Biochemist: The target is a DUF4242 domain-containing protein from Gammaproteobacteria, and the binder is a nanobody.

Target sequence: MPMYVIEREVPGAHELTAEQLQEASRQSNAVRNELGSADLQWMHSYISEDKIYCVYIAKDTDIIQEHSRCLDIPISRVCRVGSVTNPTTGGA

Starting nanobody: EVQLVESGGGVVQPGRSLRLSCAASGFSISLHGMHWVRQAPGKGLEWIGNINLLYVTEYNPSLKSLVTISRDDSTNTLYLQMNSLRAEDTAIYYCARRNGFAGKGATLEKGFDSWGKGTLVTVSS

Folding the sequences together gives this model.
Amino acid sequence: MPMYVIEREVPGAHELTAEQLQEASRQSNAVRNELGSADLQWMHSYISEDKIYCVYIAKDTDIIQEHSRCLDIPISRVCRVGSVTNPTTGGA
Amino acid sequence: EVQLVESGGGVVQPGRSLRLSCAASGFSISLHGMHWVRQAPGKGLEWIGNINLLYVTEYNPSLKSLVTISRDDSTNTLYLQMNSLRAEDTAIYYCARRNGFAGKGATLEKGFDSWGKGTLVTVSS
Repeated sequence: MPMYVIEREVPGAHELTAEQLQEASRQSNAVRNELGSADLQWMHSYISEDKIYCVYIAKDTDIIQEHSRCLDIPISRVCRVGSVTNPTTGGA
Repeated sequence: EVQLVESGGGVVQPGRSLRLSCAASGFSISLHGMHWVRQAPGKGLEWIGNINLLYVTEYNPSLKSLVTISRDDSTNTLYLQMNSLRAEDTAIYYCARRNGFAGKGATLEKGFDSWGKGTLVTVSS
């Protein structure tokens, strides 16, 4: 299944409390279970200053859009990942 | 027990502004998506907008320029600011707590697990 990076505009995201992030994660898991977790796998998310980046492995972008619609968390950009590189790619 | 109590409704003149409040008890609004919905006399429910647990707001496109949703987590209170009120804004206004996994395509009743009793706003010249 393809990998995607999702961008979400969340003003003040860096100020979200651990409790808020835990609850958002619980709700994300509940929605993924409802949609079929085998078809939408959440790898992790990065919480930056005013943006959240989510990394999914998913059957298509439609299930990603439906997941975000269920959570009321808009997507600002959907990027299909072509390649992943790291220091090992260069022989480190 | 979850309770939602709307207040701030009443009779107002056209062109004026009004702020409605929704006092929540039995849960923290900081952990839920919270919505405003209205029902005009003899009409169906109309979704106004929401603020989610991440403070992101969304609005009905037809109302976007007229309304603002905010919340105060320290008082556990949701707010609806309405500006430039017109006769067509006469309605019962409800706050509602979002079902955490229901899609936006679900009916408003099916997509929400708790509702207030509503507060009446009458816009009358």

Where do they meet?

Structural biologist: The target's site includes helical stretches from Glu19 to Leu35 and Glu66 to Leu71, plus loop residues such as Val10, Leu16, Asp72, Ile73 and Pro74. Numbering is sequential along each chain, not an antibody scheme. All structures and outcomes here are computed predictions, not measurements. Each round mutates the best design so far, the parent.

Biochemist: Does mutating the nanobody's asparagine 52 to aspartate, with glycine 103 to serine, sacrifice binding strength?

Structural biologist: Yes, predicted strength falls. In CDR2, Asn52 hydrogen-bonds to the backbone of target Asp72, while Gly103 in CDR3 has no stable contact. Aspartate would remove a donor and put one negative charge near another, but the variant cannot be placed reliably, so that is conjecture. The parent stays.

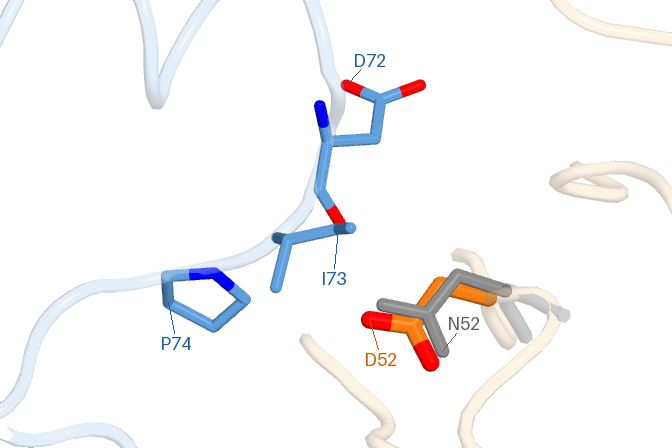
Asparagine 52 to aspartate, with the old side chain grey, the new one orange, and target Asp72, Ile73 and Pro74 blue. The close-ups each come from a single predicted structure, whose polar contacts are dashed; the description keeps to bonds found in a majority of the models.

Biochemist: Is tyrosine 55 to glycine, with glycine 100 to proline, predicted to improve on the parent?

Structural biologist: Yes, a large improvement, and both carry forward. In CDR2, Gly55 gives up tyrosine's packing against target Leu16 and its hydrogen bond to Gln20. In CDR3, Pro100 grazes target Gln27, Val31, Cys70 and Leu71, where glycine has no lasting contact. Binder Asn52 and Leu54 gain packing against target Asp72 and Val10, respectively. Proline may stiffen its loop while glycine lets CDR2 settle, but their effects cannot be separated.

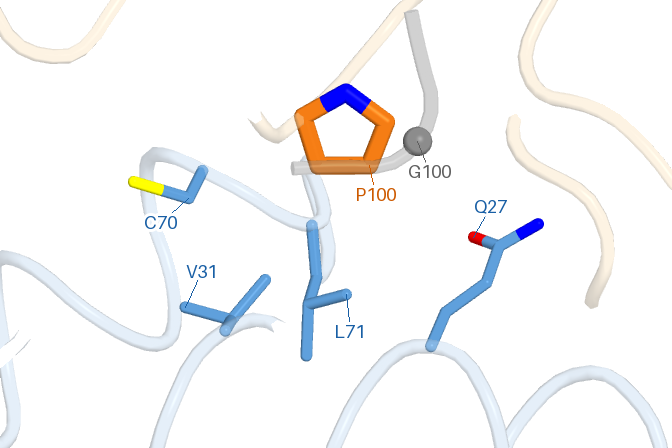
Glycine 100 to proline, with target Gln27, Val31, Cys70 and Leu71.

Biochemist: Does histidine 32 to arginine, with phenylalanine 101 to leucine, favour binding or disfavour it?

Structural biologist: Neither, the prediction suggests, so the parent stays. Either residue at CDR1 position 32 only brushes target Gln27, and either at CDR3 position 101 rests against target Ala30 and Val31.

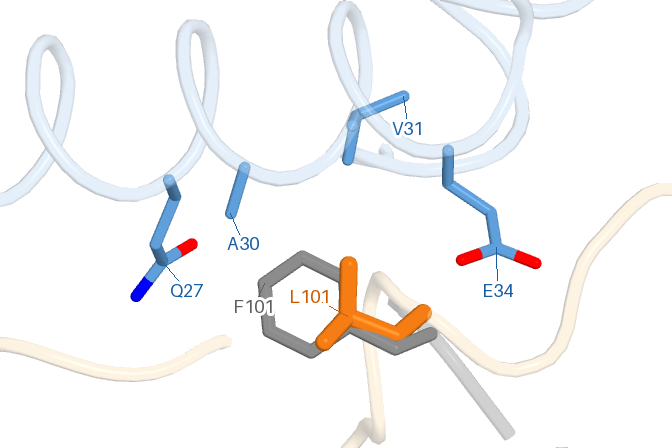
Phenylalanine 101 to leucine, with target Gln27, Ala30, Val31 and Glu34.

Biochemist: How does asparagine 52 to tyrosine affect recognition of the target?

Structural biologist: Predicted recognition suffers greatly, and Asn52 stays. Tyrosine lies against target Ile73 but gives up the hydrogen bond and packing with Asp72. Binder Phe101 also loses target Val31, and binder Lys110 its salt bridge to Asp72. The long aromatic side chain probably cannot fit in a way that bonds to this backbone.

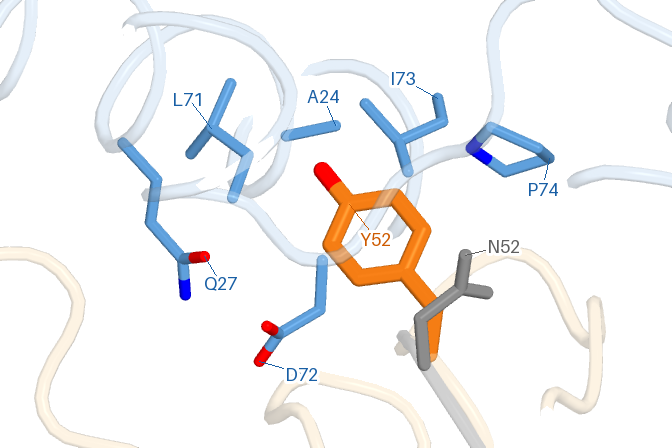
Asparagine 52 to tyrosine, with target Leu71, Asp72, Ile73 and Pro74.

Biochemist: Does phenylalanine 101 to leucine, on its own, impair binding?

Structural biologist: No, it improves predicted binding and joins the parent. Leucine covers the same target residues, Ala30 and Val31, perhaps fitting the helix more easily than a rigid ring. Binder Lys104 gains packing and a backbone hydrogen bond with target Glu66, while binder Lys110 loses its Asp72 salt bridge. This suggests that Arg32 offsets leucine's benefit in the earlier pairing.

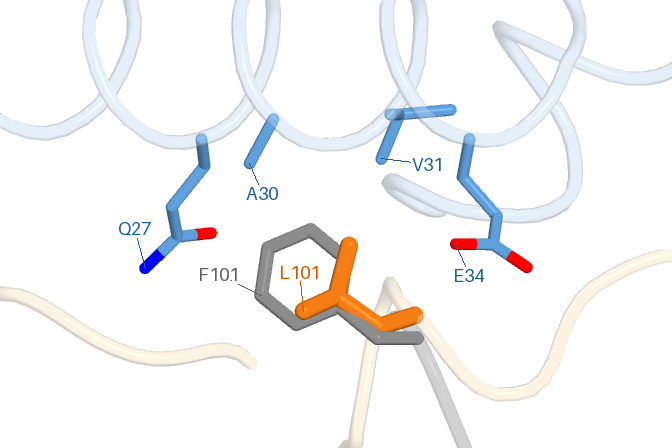
Phenylalanine 101 to leucine, beside target Ala30 and Val31.

Biochemist: Does histidine 32 to phenylalanine sacrifice binding strength?

Structural biologist: No, computed strength is preserved, and the parent stands. Phenylalanine skims target Glu23 as well as the Gln27 that histidine brushes. Nearby contacts come and go, but position 32 remains peripheral.

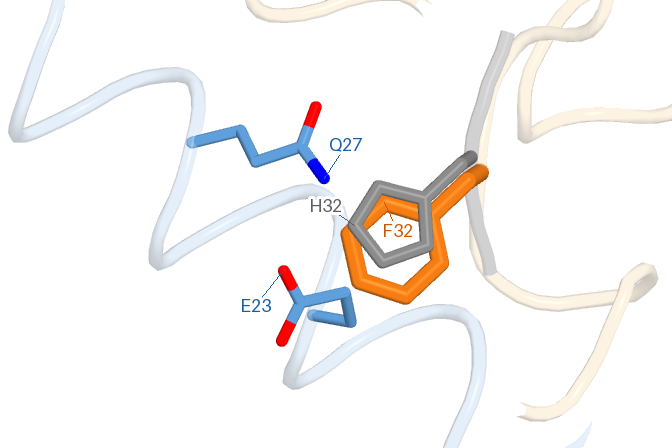
Histidine 32 to phenylalanine, with target Glu23 and Gln27.

Biochemist: Is valine 56 to tyrosine predicted to be an improvement?

Structural biologist: No, a step backward, so Val56 stays. This CDR2 valine sits against target Val10, whereas tyrosine lies on target Pro74, which binder Glu58 no longer contacts. Binder Leu31 also loses its backbone hydrogen bond to target Gln27. The ring seems to displace a neighbour while abandoning a useful hydrophobic contact.

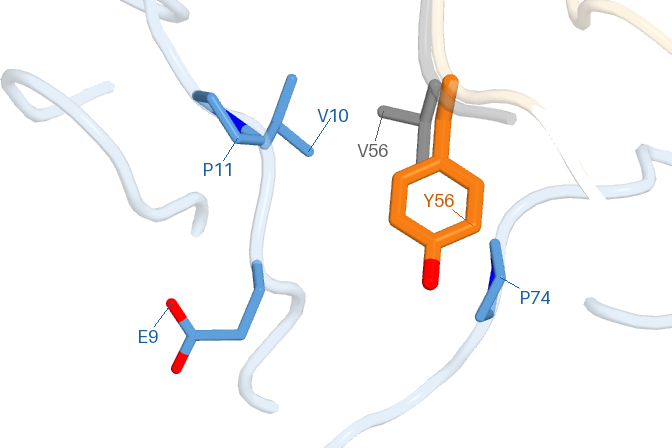
Valine 56 to tyrosine, with target Glu9, Val10, Pro11 and Pro74.

Biochemist: Does leucine 53 to arginine, with arginine 98 to tyrosine, favour binding or disfavour it?

Structural biologist: The pair disfavours modelled binding and is dropped. In CDR3, Arg98 forms a salt bridge with target Asp72 and hydrogen-bonds to the backbones of Arg69 and Cys70. Tyrosine keeps the Cys70 bond and lies along Cys70 to Asp72, but has no charge. In CDR2, Arg53 keeps target Ala24 and trades Glu23 and Ile73 for Gln27. Lost charge pairing or lost hydrophobic packing could be responsible, even though binder Lys110 regains its bridge to Asp72.

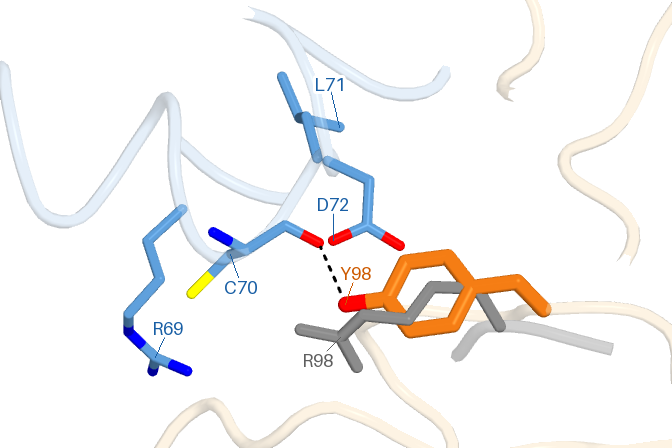
Arginine 98 to tyrosine, with target Arg69, Cys70, Leu71 and Asp72.

Biochemist: What does arginine 98 to lysine do to recognition?

Structural biologist: Predicted recognition looks essentially the same, and Arg98 stays. Lysine loses the backbone hydrogen bonds and sits near the target's like-charged Arg69, yet keeps the Asp72 salt bridge. The charge therefore seems to matter more than those bonds.

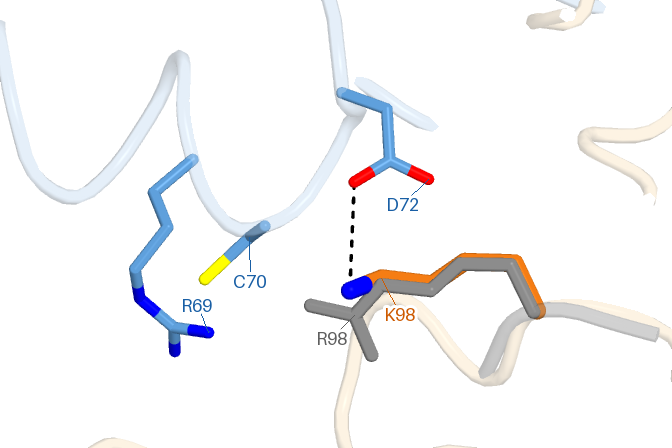
Arginine 98 to lysine, with target Arg69, Cys70 and Asp72.

Biochemist: Does leucine 31 to serine, with lysine 104 to tyrosine, impair binding?

Structural biologist: Yes, predicted binding is impaired, and neither is kept. Leu31 in CDR1 lies across target Glu19, Gln20 and Glu23, whereas serine retains only the backbone hydrogen bond to Gln27. In CDR3, Tyr104 contacts target Glu66 and Arg69 but loses the backbone bond to Glu66. Even polar helical residues offer carbon surfaces to cover, so losing leucine plausibly costs something, though either mutation could contribute.

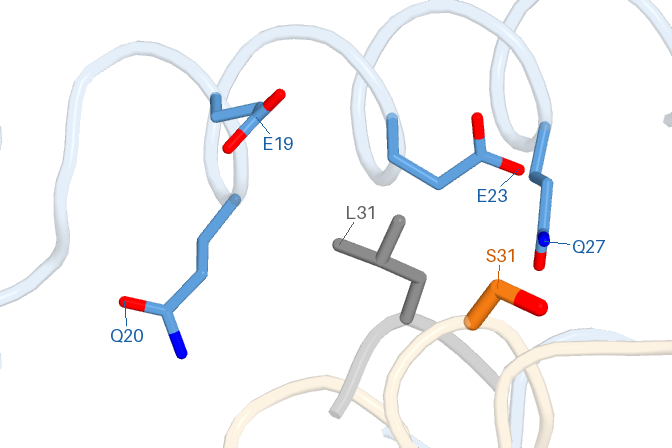
Leucine 31 to serine, with target Glu19, Gln20, Glu23 and Gln27.

Biochemist: Does asparagine 52 to arginine, with proline 100 to asparagine, sacrifice binding strength?

Structural biologist: Yes, predicted strength drops sharply, so the parent stays. Arg52 retains the contacts with target Asp72, and Asn100 replaces proline's packing against target Gln27 with hydrogen bonds to Glu23 and Gln27. However, the whole nanobody shifts: its Leu108 reaches target Glu34, Leu35 and Cys70, while its His35 loses a hydrogen bond to Asp72 and its Leu54 leaves Val10. Arginine's bulk or a loosened CDR3 may outweigh the new bonds.

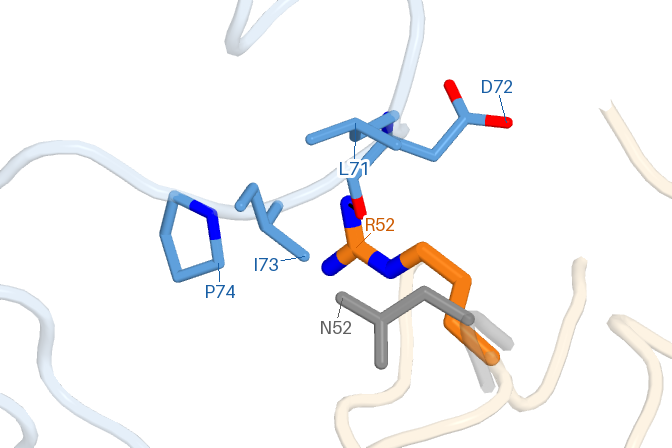
Asparagine 52 to arginine, with target Leu71, Asp72, Ile73 and Pro74.

Biochemist: Is glycine 33 to serine, with leucine 54 to phenylalanine, expected to improve on the parent?

Structural biologist: Yes, an improvement, and this becomes the parent. Ser33 in CDR1 touches and hydrogen-bonds to target Asp72, where glycine makes no consistent contact. Phe54 keeps leucine's target partners, Val10, Leu16 and Ile73, and adds Ala24 and Ile52. Both changes look complementary, a hydroxyl for an acidic residue and a larger ring for a hydrophobic patch, so they share the credit.

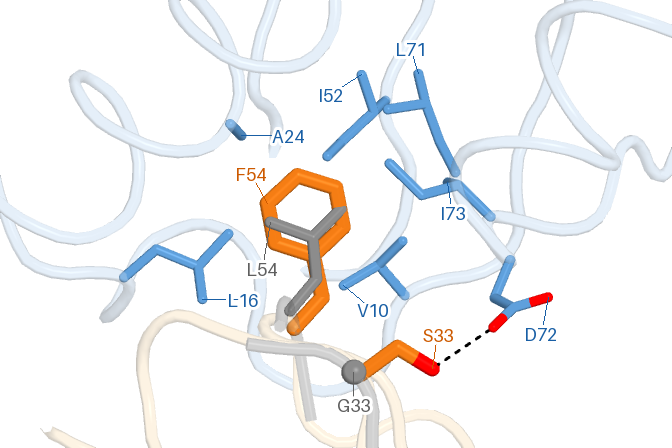
Leucine 54 to phenylalanine and glycine 33 to serine, with target Val10, Leu16, Ala24, Ile52, Asp72 and Ile73.

Biochemist: Does serine 33 to methionine, with asparagine 52 to proline, favour binding or disfavour it?

Structural biologist: It strongly disfavours predicted binding, and both are discarded. Met33 leans on target Leu71 and Asp72 without serine's hydrogen bond. Pro52 hardly reaches Asp72 and cannot donate to its backbone. Stripping polar partners from that aspartate is a likely cost, and proline may also distort CDR2.

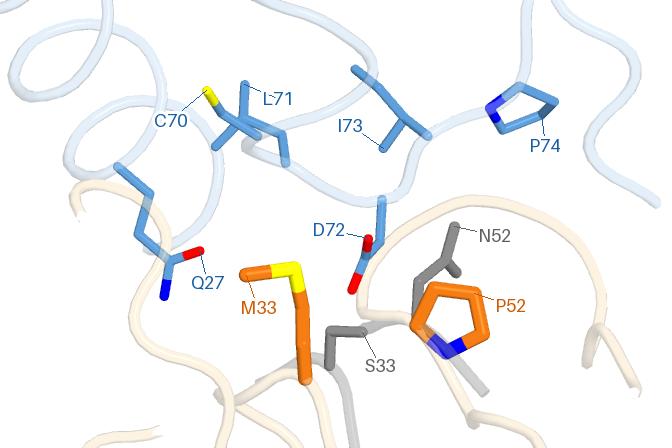
Serine 33 to methionine and asparagine 52 to proline, with target Leu71, Asp72 and Ile73.

Biochemist: How does lysine 104 to arginine affect recognition?

Structural biologist: Modelled recognition is much the same, so Lys104 stays. Arginine keeps the packing against target Glu66 and also reaches Leu35, hydrogen-bonding to its backbone. The contacts do not explain why this brings no gain.

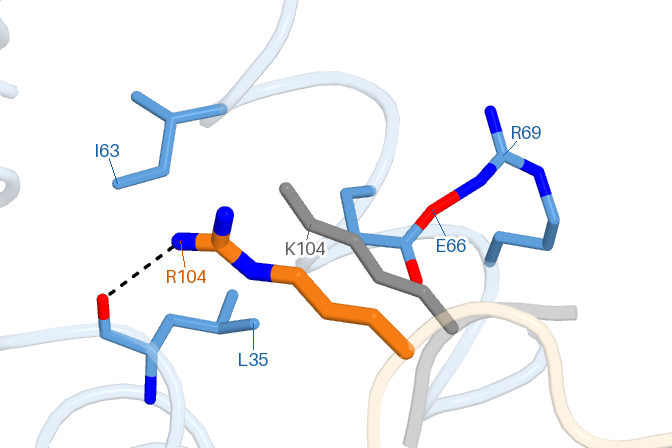
Lysine 104 to arginine, with target Leu35, Ile63, Glu66 and Arg69.

Biochemist: Does asparagine 52 to histidine impair binding?

Structural biologist: No, predicted binding is left intact, though the parent stays. Histidine exchanges the contacts with target Asp72 for a hydrogen bond to the Leu71 backbone and packing against Ile73. Considering aspartate, tyrosine, arginine and proline too, I infer that this position suits a modestly sized donor that reaches the target's backbone.

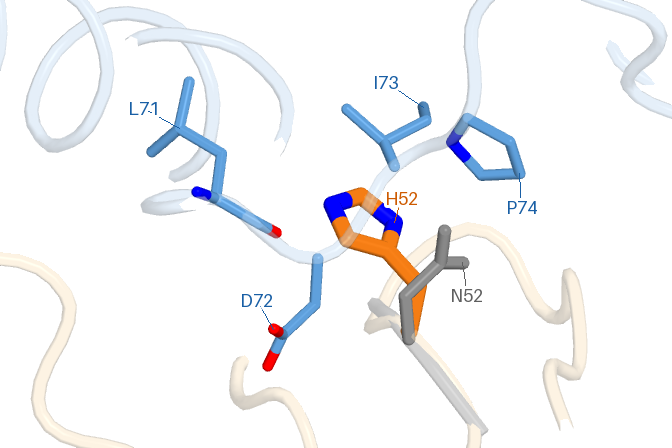
Asparagine 52 to histidine, with target Leu71, Asp72, Ile73 and Pro74.

Biochemist: Does phenylalanine 54 to leucine, with lysine 110 to arginine, sacrifice binding strength?

Structural biologist: No, predicted strength is preserved, and the parent is unchanged. Leucine gives up target Ala24 and Ile52 but holds Val10, Leu16 and Ile73. Neither residue at CDR3 position 110 makes a persistent contact here. This hints that Ser33 matters more than Phe54 in their joint gain, although neither is isolated.

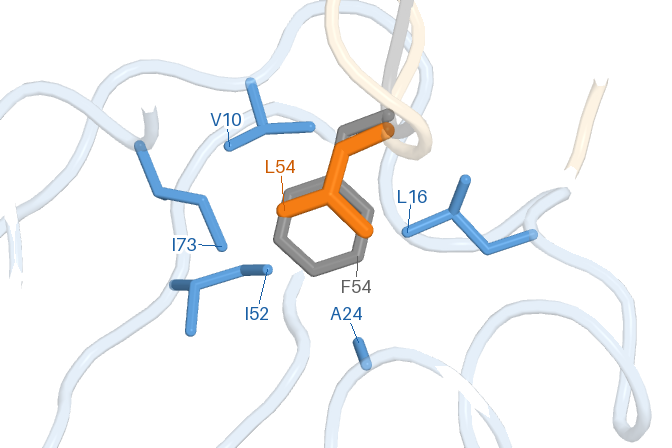
Phenylalanine 54 to leucine, with target Val10, Leu16, Ala24, Ile52 and Ile73.

Biochemist: Which design comes out best overall?

Structural biologist: The one carrying Ser33, Phe54, Gly55, Pro100 and Leu101. It ranks far above the start, with a confidently predicted interface.

Its sequence: EVQLVESGGGVVQPGRSLRLSCAASGFSISLHSMHWVRQAPGKGLEWIGNINLFGVTEYNPSLKSLVTISRDDSTNTLYLQMNSLRAEDTAIYYCARRNPLAGKGATLEKGFDSWGKGTLVTVSS

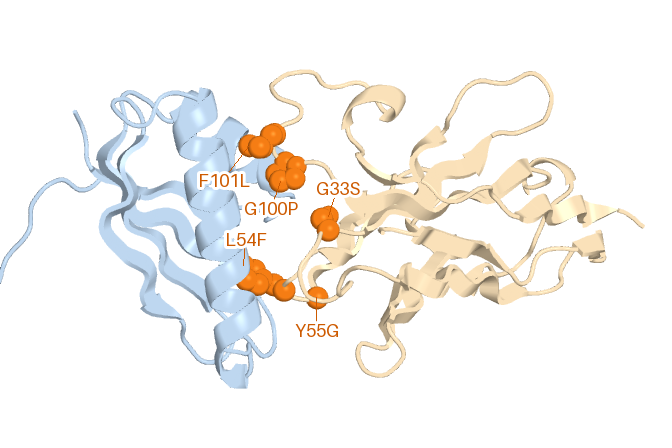
The whole final complex, with the target pale blue, the binder pale orange and side chains that differ from the start as orange spheres.

Biochemist: What does this target want from a binder?

Structural biologist: The predictions favour polar partners around target Asp72: hydrogen bonds from binder Ser33 and His35, a compact donor such as asparagine or histidine at 52, and arginine or lysine at 98.

Around that centre they favour hydrophobic packing, with binder Leu31 and Leu101 along the target's helix, leucine or phenylalanine at 54 against target Val10, Leu16 and Ile73, and valine at 56. Binder Gly55 and Pro100 are favoured as a pair, while 32, 104 and 110 tolerate some substitution.

They argue against tyrosine at 52 or 56. Less certainly, because the evidence comes from paired mutations, they also discourage charged residues or proline at 52, methionine at 33, replacing Leu31, Leu53 or Pro100 with polar residues, and removing the positive charge at 98.